# Designing a nanobody against a Streptomyces PucR family regulator

The target is a PucR family transcriptional regulator from an unclassified Streptomyces, possibly a single domain of it.

Target sequence: MRAVEQLGTLAELLAGVPPEVRGVFGARTLGALGDGMLRETLEVFLANNCSWARTAEALHLHVNTVHYRIERVQVLTGRDLSRLDHKLDLYAALRCL

Starting nanobody, numbered sequentially like the target: EVQLVESGGGQVETGGSLRLSCQASGSTSRLRLMAWFRQRPGKEREFVATIRMRNNTITYGSSVKGRFTISRDNAKSTVYLQMNSLKPEDTAVYYCYAVRLVEPSWGQGTQVTVSS

Computed backbone of the complex, before any changes:
């Protein structure tokens, strides 16, 4: 475990977690979500602070397509992206891969 | 984290060409996409081009399609924007953008000025 005074971000905290533990958490949290277009869309969505417009712009997709893909992400992960705690779980899981 | 540094901006006459570079450094594994945006004077930032790492899909904004070409050099984690047939309305600060995992990164921007 790294020194406590150097744990100022979620990324730094997760880096202190053993790789096996990170792997289990990532796999269980992402569920059936594979590394395809849905995961691509989820990553860009979270990177843009869950903004539909900015995500659609970054991917050069219609906003309705982004909505559809995020609905599919919610089904496959069992997570509700309107909830902060679920966003954080998905964010952390993606950083554990 | 990823740091992005743009280069290649400058002044050019209408009809001319410039090539912009964006070098990504730091933790560059797992990049999801790299893109160019621009901000013209008095306008909001707008999409120019993107390359998606999942399937190498390239997409252009309508105002630059046919004139601009995005490409990448995977060995150097570098993306290029070849800008041909430049017009005064292409005058803008050009920004490199990348997403790695869930982290967005922006470059500081490079000025392109197209004179009549």
């Amino acid at each position: 475990m790294r020194a406590v005074e150097q744990l100022g971000t979620l990324a730094e905290l997760l880096a202190g977690v053993p790789p096996e533990v990170r792997g289990v958490f990532g796999a269980r949290t992402l569920g059936a979500l594979g590394d395809g277009m849905l995961r691509e869309t989820l990553e860009v969505f979270l990177a843009n602070n869950c903004s539909w417009a900015r995500t659609a712009e970054a991917l050069h997709l219609h906003v309705n397509t982004v909505h559809y893909r995020i609905e599919r992400v919610q089904v496959l992960t069992g997570r509700d992206l309107s909830r902060l705690d679920h966003k954080l779980d998905l964010y952390a899981a993606l950083r554990c891969l | 984290e990823v740091q992005l540094v743009e280069s290649g901006g400058g002044q050019v006459e209408t009809g001319g060409s410039l090539r912009l570079s964006c070098q990504a450094s730091g933790s560059t594994s797992r990049l999801r996409l790299m893109a160019w945006f621009r901000q013209r004077p008095g306008k909001e930032r707008e999409f120019v081009a993107t390359i998606r790492m999942r399937n190498n899909t390239i997409t252009y904004g309508s105002s630059v399609k046919g004139r601009f070409t995005i490409s990448r050099d995977n060995a150097k984690s570098t993306v290029y924007l070849q800008m041909n047939s430049l017009k005064p309305e292409d005058t803008a600060v050009y920004y490199c953008y990348a997403v790695r995992l869930v982290e967005p990164s922006w470059g500081q921007g490079t000025q392109v000025t197209v004179s009549s």

All structures and binding changes described here are computational predictions, not laboratory measurements.

## Pro104 to Ala

What happens when the nanobody's Pro104, in CDR3, becomes alanine?

Result: The modelled interface improves greatly. The starting design has no reliable pose, whereas this candidate settles with Ala104 against the target's Ala47. Removing proline's ring may free the loop to fit the target helix. Ala104 is carried forward.

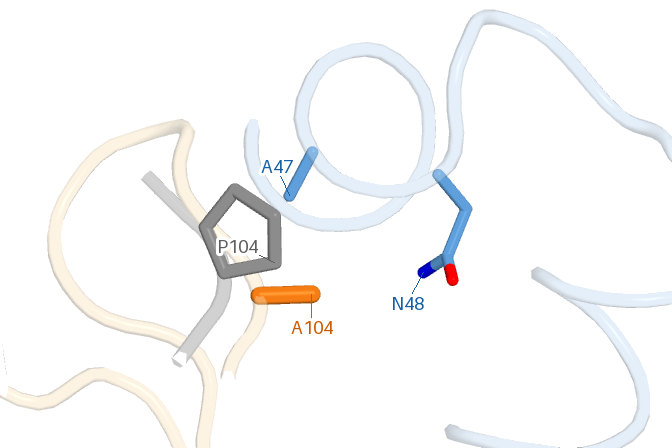
Pro104 to Ala near target Ala47 and Asn48, with the old side chain gray, the new one orange and target residues blue. In every panel, a dashed line is a polar contact in that particular model; a bond that most other predictions lack is treated as absent in the text.

## Leu33 to Tyr and Val102 to Trp

How do aromatic rings fare at these CDR1 and CDR3 positions?

Result: The pair is predicted to impair binding severely, and no dependable pose remains. In the best design so far, Leu33 grazes target Val44, Ala58 and Leu59, while Val102 nestles against Glu43, Leu46, Tyr91 and Leu94. Either ring could be too bulky, and neither is kept.

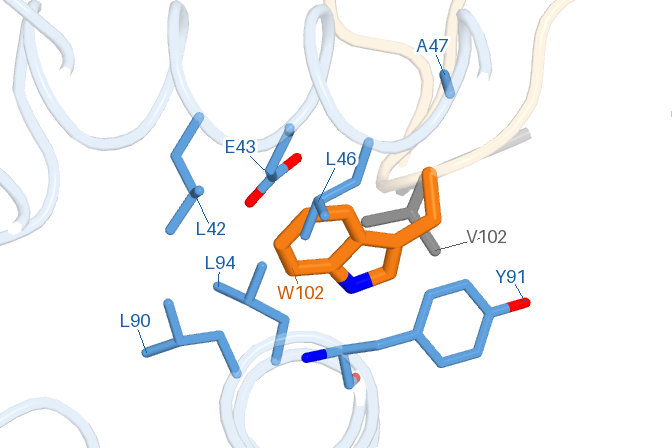
Val102 to Trp, overlaid on the earlier pose, with target Glu43, Leu46, Tyr91 and Leu94.

## Arg52 to Leu and Tyr97 to Arg

What follows from removing a positive charge in CDR2 and adding one in CDR3?

Result: The modelled interface deteriorates sharply, leaving the pose uncertain. Arg52 lies against target Glu40 and Leu59 and hydrogen-bonds to the Leu59 backbone, which leucine's side chain cannot do. Tyr97 hydrogen-bonds to target Asn48 and rests on Ala58, a fit that flexible arginine may not reproduce. Both changes are dropped.

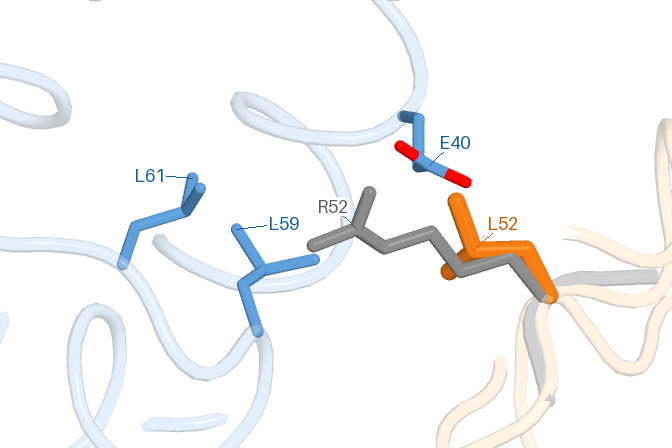
Arg52 to Leu, overlaid on the earlier pose, with target Glu40, Leu59 and Leu61.

## Tyr97 to Phe and Glu103 to Phe

Does phenylalanine suit these two CDR3 positions?

Result: This candidate is predicted to impair binding greatly and cannot be placed reliably. Phe97 lacks the hydroxyl for tyrosine's hydrogen bond to target Asn48, and Phe103 lacks the charge for glutamate's salt bridge to target Arg95. Either loss could matter, and both original residues stay.

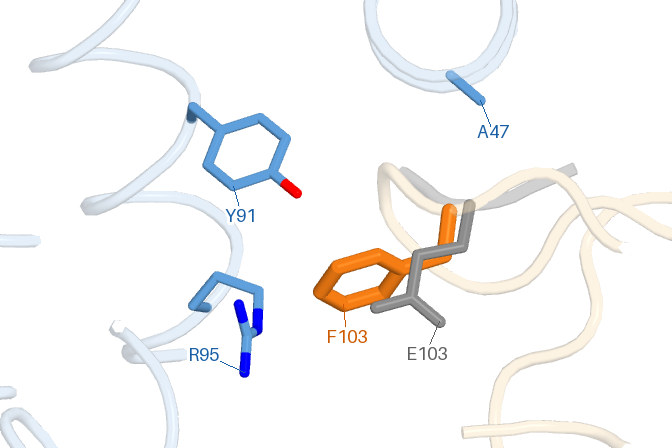
Glu103 to Phe with target Ala47, Tyr91 and Arg95.

## Leu101 to Phe and Glu103 to Pro

What do a phenylalanine and a proline do to CDR3?

Result: The modelled interface deteriorates greatly, with no convincing pose. Leu101 only brushes target Glu43, Leu94 and Arg95, so it has few contacts to lose. Proline removes Glu103's salt bridge and constrains the backbone, making it the likelier cause, though the pair cannot settle this. Neither change is kept.

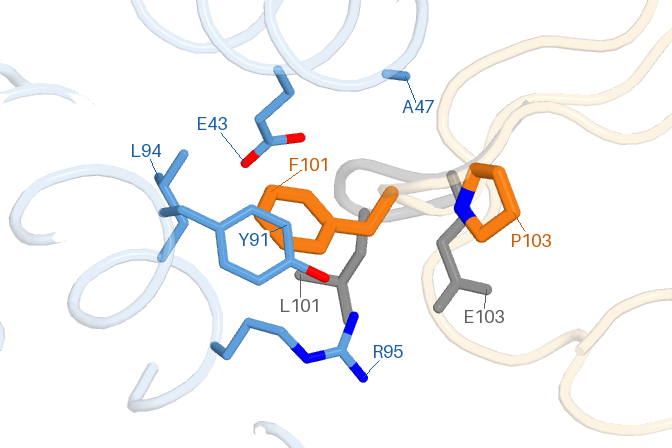
Leu101 to Phe and Glu103 to Pro with target Glu43, Leu94 and Arg95.

## Arg30 to Tyr and Val99 to Trp

How does the nanobody respond to tyrosine in CDR1 and tryptophan in CDR3?

Result: Together they are predicted to impair binding severely, and the model finds no trustworthy pose. Arg30 hydrogen-bonds to the backbone of target Leu94 and Leu97, an arrangement tyrosine is unlikely to copy. Val99 sits against target Val44 and Ala47, where tryptophan may lack room. The candidate is set aside.

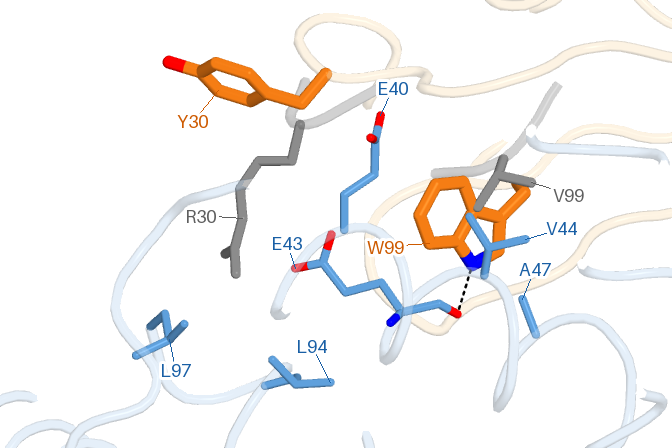
Val99 to Trp and Arg30 to Tyr with target Val44, Ala47, Leu94 and Leu97.

## Arg54 to Tyr and Glu103 to Tyr

What if tyrosines replace these charged residues in CDR2 and CDR3?

Result: The modelled interface deteriorates sharply, and the nanobody shifts position. Arg54 rests on target Gly36, whereas Tyr54 merely skims Arg83. Tyr103 trades the salt bridge to target Arg95 for packing and a hydrogen bond with Arg28. Nanobody Arg30, Arg32 and Val102 also lose contacts with target Leu94, Glu40 and Glu43, respectively. The new contacts apparently cannot compensate, and both changes are dropped.

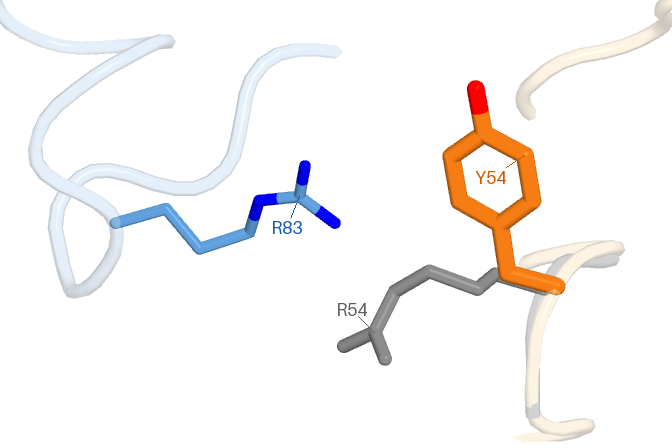
Arg54 to Tyr near target Arg83, with the earlier nanobody overlaid on the new pose.

## Glu103 to Trp

What is the effect of tryptophan alone at this CDR3 position?

Result: This one change is predicted to impair binding greatly, leaving no reliable pose. Tryptophan removes the salt bridge to target Arg95 and adds bulk. Since phenylalanine, proline and tyrosine here also accompany large losses, the missing negative charge is a plausible common cause. Glu103 stays.

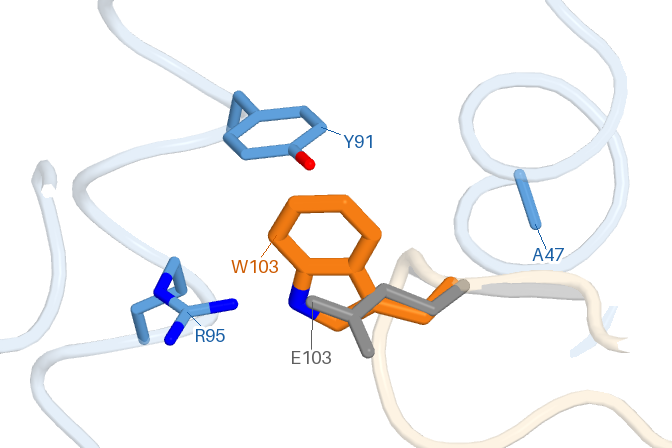
Glu103 to Trp with target Ala47, Tyr91 and Arg95.

## Arg32 to Val and Arg54 to Lys

How does replacing an arginine in each of CDR1 and CDR2 turn out?

Result: The modelled interface improves. Val32 keeps Arg32's packing on target Glu40 and Glu43, giving up salt bridges to Asp35 and Glu43 but escaping the like charge of Arg39. Lys54 leaves the Gly36 contact to form its own salt bridge with Asp35, although it too lies near Arg39.

Elsewhere, nanobody Leu33 settles onto target Val44, and Arg52 approaches the like charge of target Arg69. Handing Asp35 to another partner may let position 32 fit better, but neither change is tested alone. Both are carried forward.

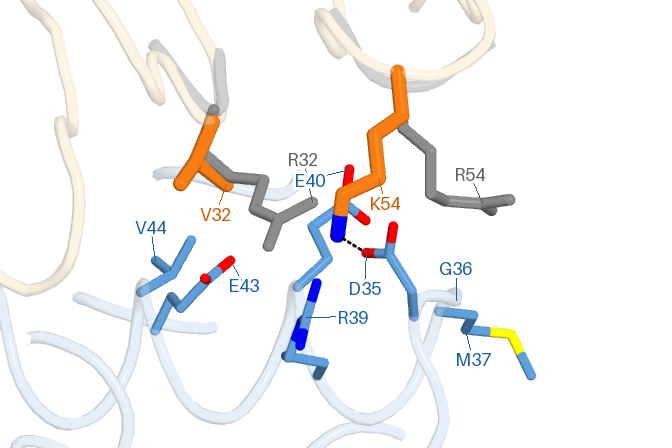
Arg32 to Val and Arg54 to Lys with target Asp35, Arg39, Glu40 and Glu43.

## Arg52 to Leu and Tyr97 to Trp

How does leucine in CDR2 fare alongside tryptophan in CDR3?

Result: The combination is predicted to impair binding severely, and the pose becomes uncertain. Leu52 removes a positive charge near target Arg69, but also the side-chain hydrogen bond to Leu59's backbone. Tryptophan may not match Tyr97's fit against target Asn48 and Ala58. Both Leu52 candidates also replace Tyr97, so leucine's own effect is unknown. Neither change is kept.

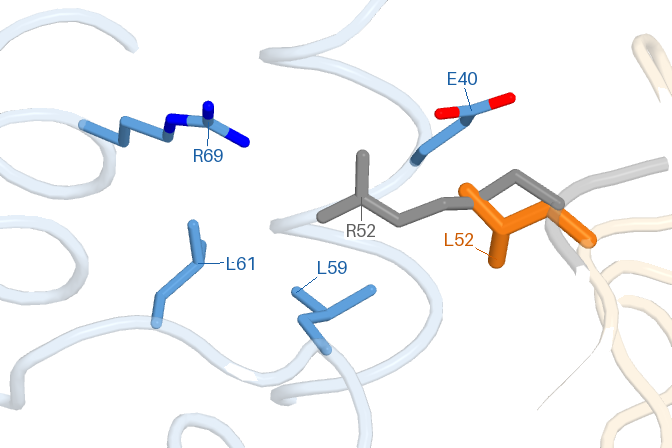
Arg52 to Leu with target Glu40, Leu59 and Arg69.

## Leu101 to Phe and Ala104 to Gly

What comes of enlarging one CDR3 side chain and removing another?

Result: The modelled interface deteriorates. Phe101 packs on target Arg95, which leucine only brushes, but Gly104 hardly reaches Ala47. Nanobody Tyr97 also loses its packing on target Ala58, while Arg52 moves clear of Arg69. Glycine's missing methyl group and added flexibility may loosen the loop, though phenylalanine could contribute. The best design so far is unchanged.

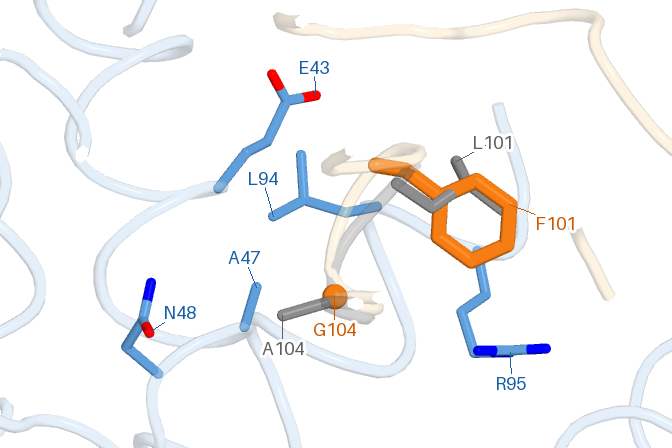
Leu101 to Phe and Ala104 to Gly with target Ala47, Leu94 and Arg95.

## Val32 to Ser and Val102 to Ala

What happens when these valines in CDR1 and CDR3 are made smaller?

Result: The pair is predicted to impair binding. Ser32 exchanges packing on target Glu40 and Glu43 for a hydrogen bond to Glu43. Ala102 still touches target Glu43, Leu46 and Tyr91 and gains a backbone hydrogen bond with Ala47, but no longer packs on Leu94 or Arg95.

Nanobody Val99 and Leu101 gain contacts, while Arg30 loses its bonds to target Glu43 and Leu94, and Leu33 its packing on Leu59. The new hydrogen bonds seem not to repay these losses, so both valines stay.

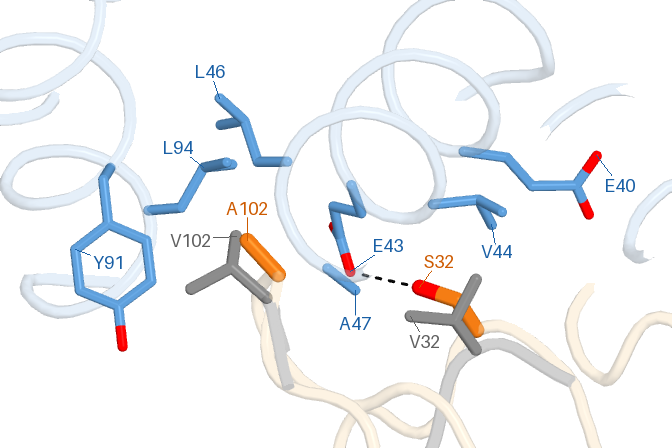
Val102 to Ala and Val32 to Ser with target Glu40, Glu43, Leu46, Tyr91 and Leu94.

## Thr50 to Asn and Arg52 to Met

How do an amide and a flexible nonpolar side chain fare in CDR2?

Result: These changes are predicted to improve binding. Thr50 scarcely meets target Ala58, whereas Asn50 hydrogen-bonds to its backbone. Met52 gives up arginine's hydrogen bond but packs on target Glu40 and Leu59 without placing a positive charge near Arg69. Nanobody Leu33 loses some packing on target Val44 and Leu59. The new bond, the relief of repulsion or both may explain the gain, and both changes are carried forward.

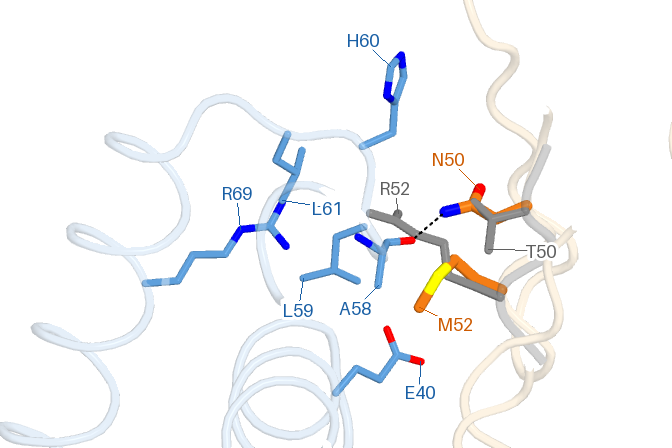
Arg52 to Met and Thr50 to Asn with target Glu40, Ala58, Leu59 and Arg69.

## Leu33 to Gly

What is the effect of removing this CDR1 side chain?

Result: The modelled interface deteriorates greatly. Leu33 makes only glancing contact with target Val44, Ala58 and Leu59, and glycine makes no lasting contact. These contacts hardly explain so large a loss, and leucine may instead support the shape of the binding loops. It stays.

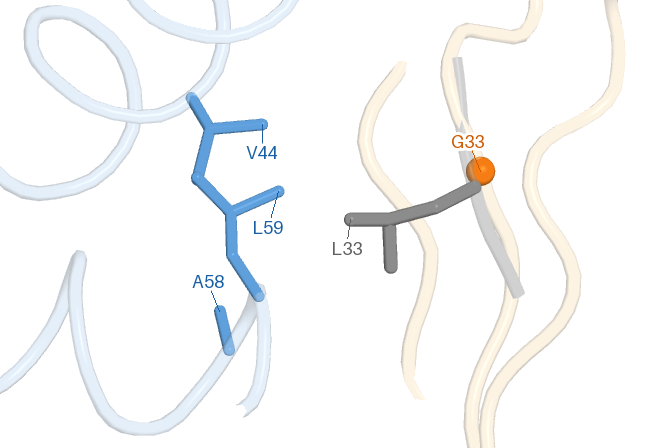
Leu33 to Gly with target Val44, Ala58 and Leu59.

## Ala104 to Val

What does a branched side chain do at this CDR3 position?

Result: The modelled interface is essentially unchanged. Valine rests on target Ala47 just as alanine does, suggesting that there is room for it but little more to gain. The best design so far retains Ala104.

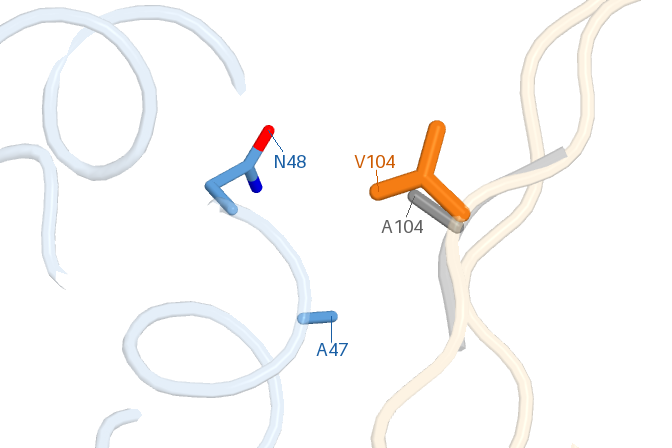
Ala104 to Val with target Ala47 and Asn48.

## Asn50 to Tyr and Val102 to Leu

How do larger side chains fare at these CDR2 and CDR3 positions?

Result: This candidate is predicted to impair binding greatly. Tyr50 packs on target Leu59 but lacks asparagine's hydrogen bond to the Ala58 backbone. Leu102 keeps most of valine's contacts but loses target Glu43.

Nanobody Arg45 gains a salt bridge to target Glu57, and Lys54 and Leu101 gain packing. However, Met52, Thr59 and Val99 lose their packing on target Leu59, His60 and Ala47, respectively. Added bulk at either position may unseat these neighbours, and neither change is kept.

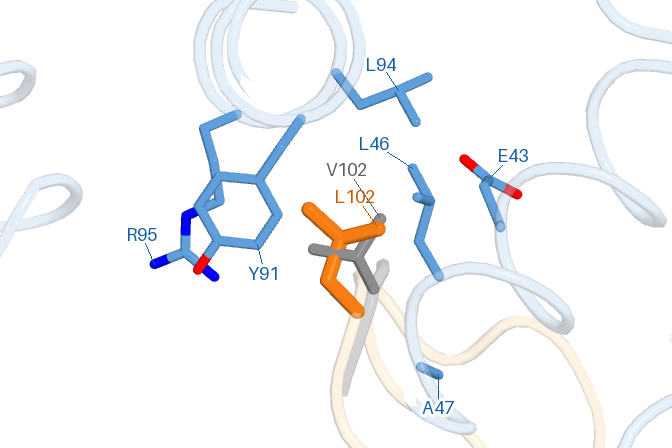
Val102 to Leu with target Glu43, Leu46, Tyr91, Leu94 and Arg95.

## The best design overall

The best design combines Pro104 to Ala, Arg32 to Val, Arg54 to Lys, Thr50 to Asn and Arg52 to Met. It has a confidently modelled interface and is predicted to improve binding greatly over the start.

Final sequence: EVQLVESGGGQVETGGSLRLSCQASGSTSRLVLMAWFRQRPGKEREFVANIMMKNNTITYGSSVKGRFTISRDNAKSTVYLQMNSLKPEDTAVYYCYAVRLVEASWGQGTQVTVSS

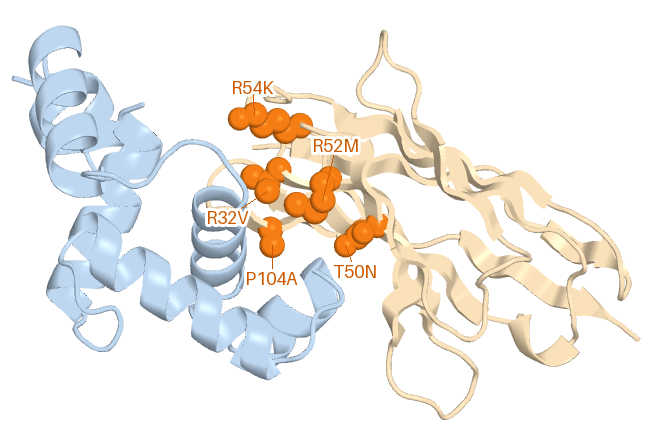
The whole final complex, with the target pale blue, the nanobody pale orange and side chains that differ from the start as orange spheres.

## What this target wants from a binder

The predictions favor compact nonpolar CDR3 side chains against the target's helices: Val99 on Val44 and Ala47, Val102 among Glu43, Leu46, Tyr91, Leu94 and Arg95, and alanine or valine at 104 on Ala47. Around them, they favor a negative Glu103 facing target Arg95 and Tyr97's hydroxyl-bearing ring at Asn48 and Ala58.

In CDR1, the favored residues are Arg30 for bonding to the target backbone at Leu94 and Leu97, Val32 for packing on Glu40 and Glu43, and Leu33 despite its light contacts. In CDR2, they are Asn50 for the target's Ala58 backbone, uncharged Met52 on Glu40 and Leu59, and positive Lys54 at Asp35. Nanobody Phe37 on target Glu57, and Phe47, Thr59 and Tyr60 around target His60, extend the interface but are untested.

Single changes argue against proline at nanobody position 104, glycine at 33 and tryptophan at 103. Paired changes, which cannot separate causes, suggest caution about replacing Arg30 or Tyr97, resizing Val102, or putting aromatic rings at 33, 50, 54 or 99.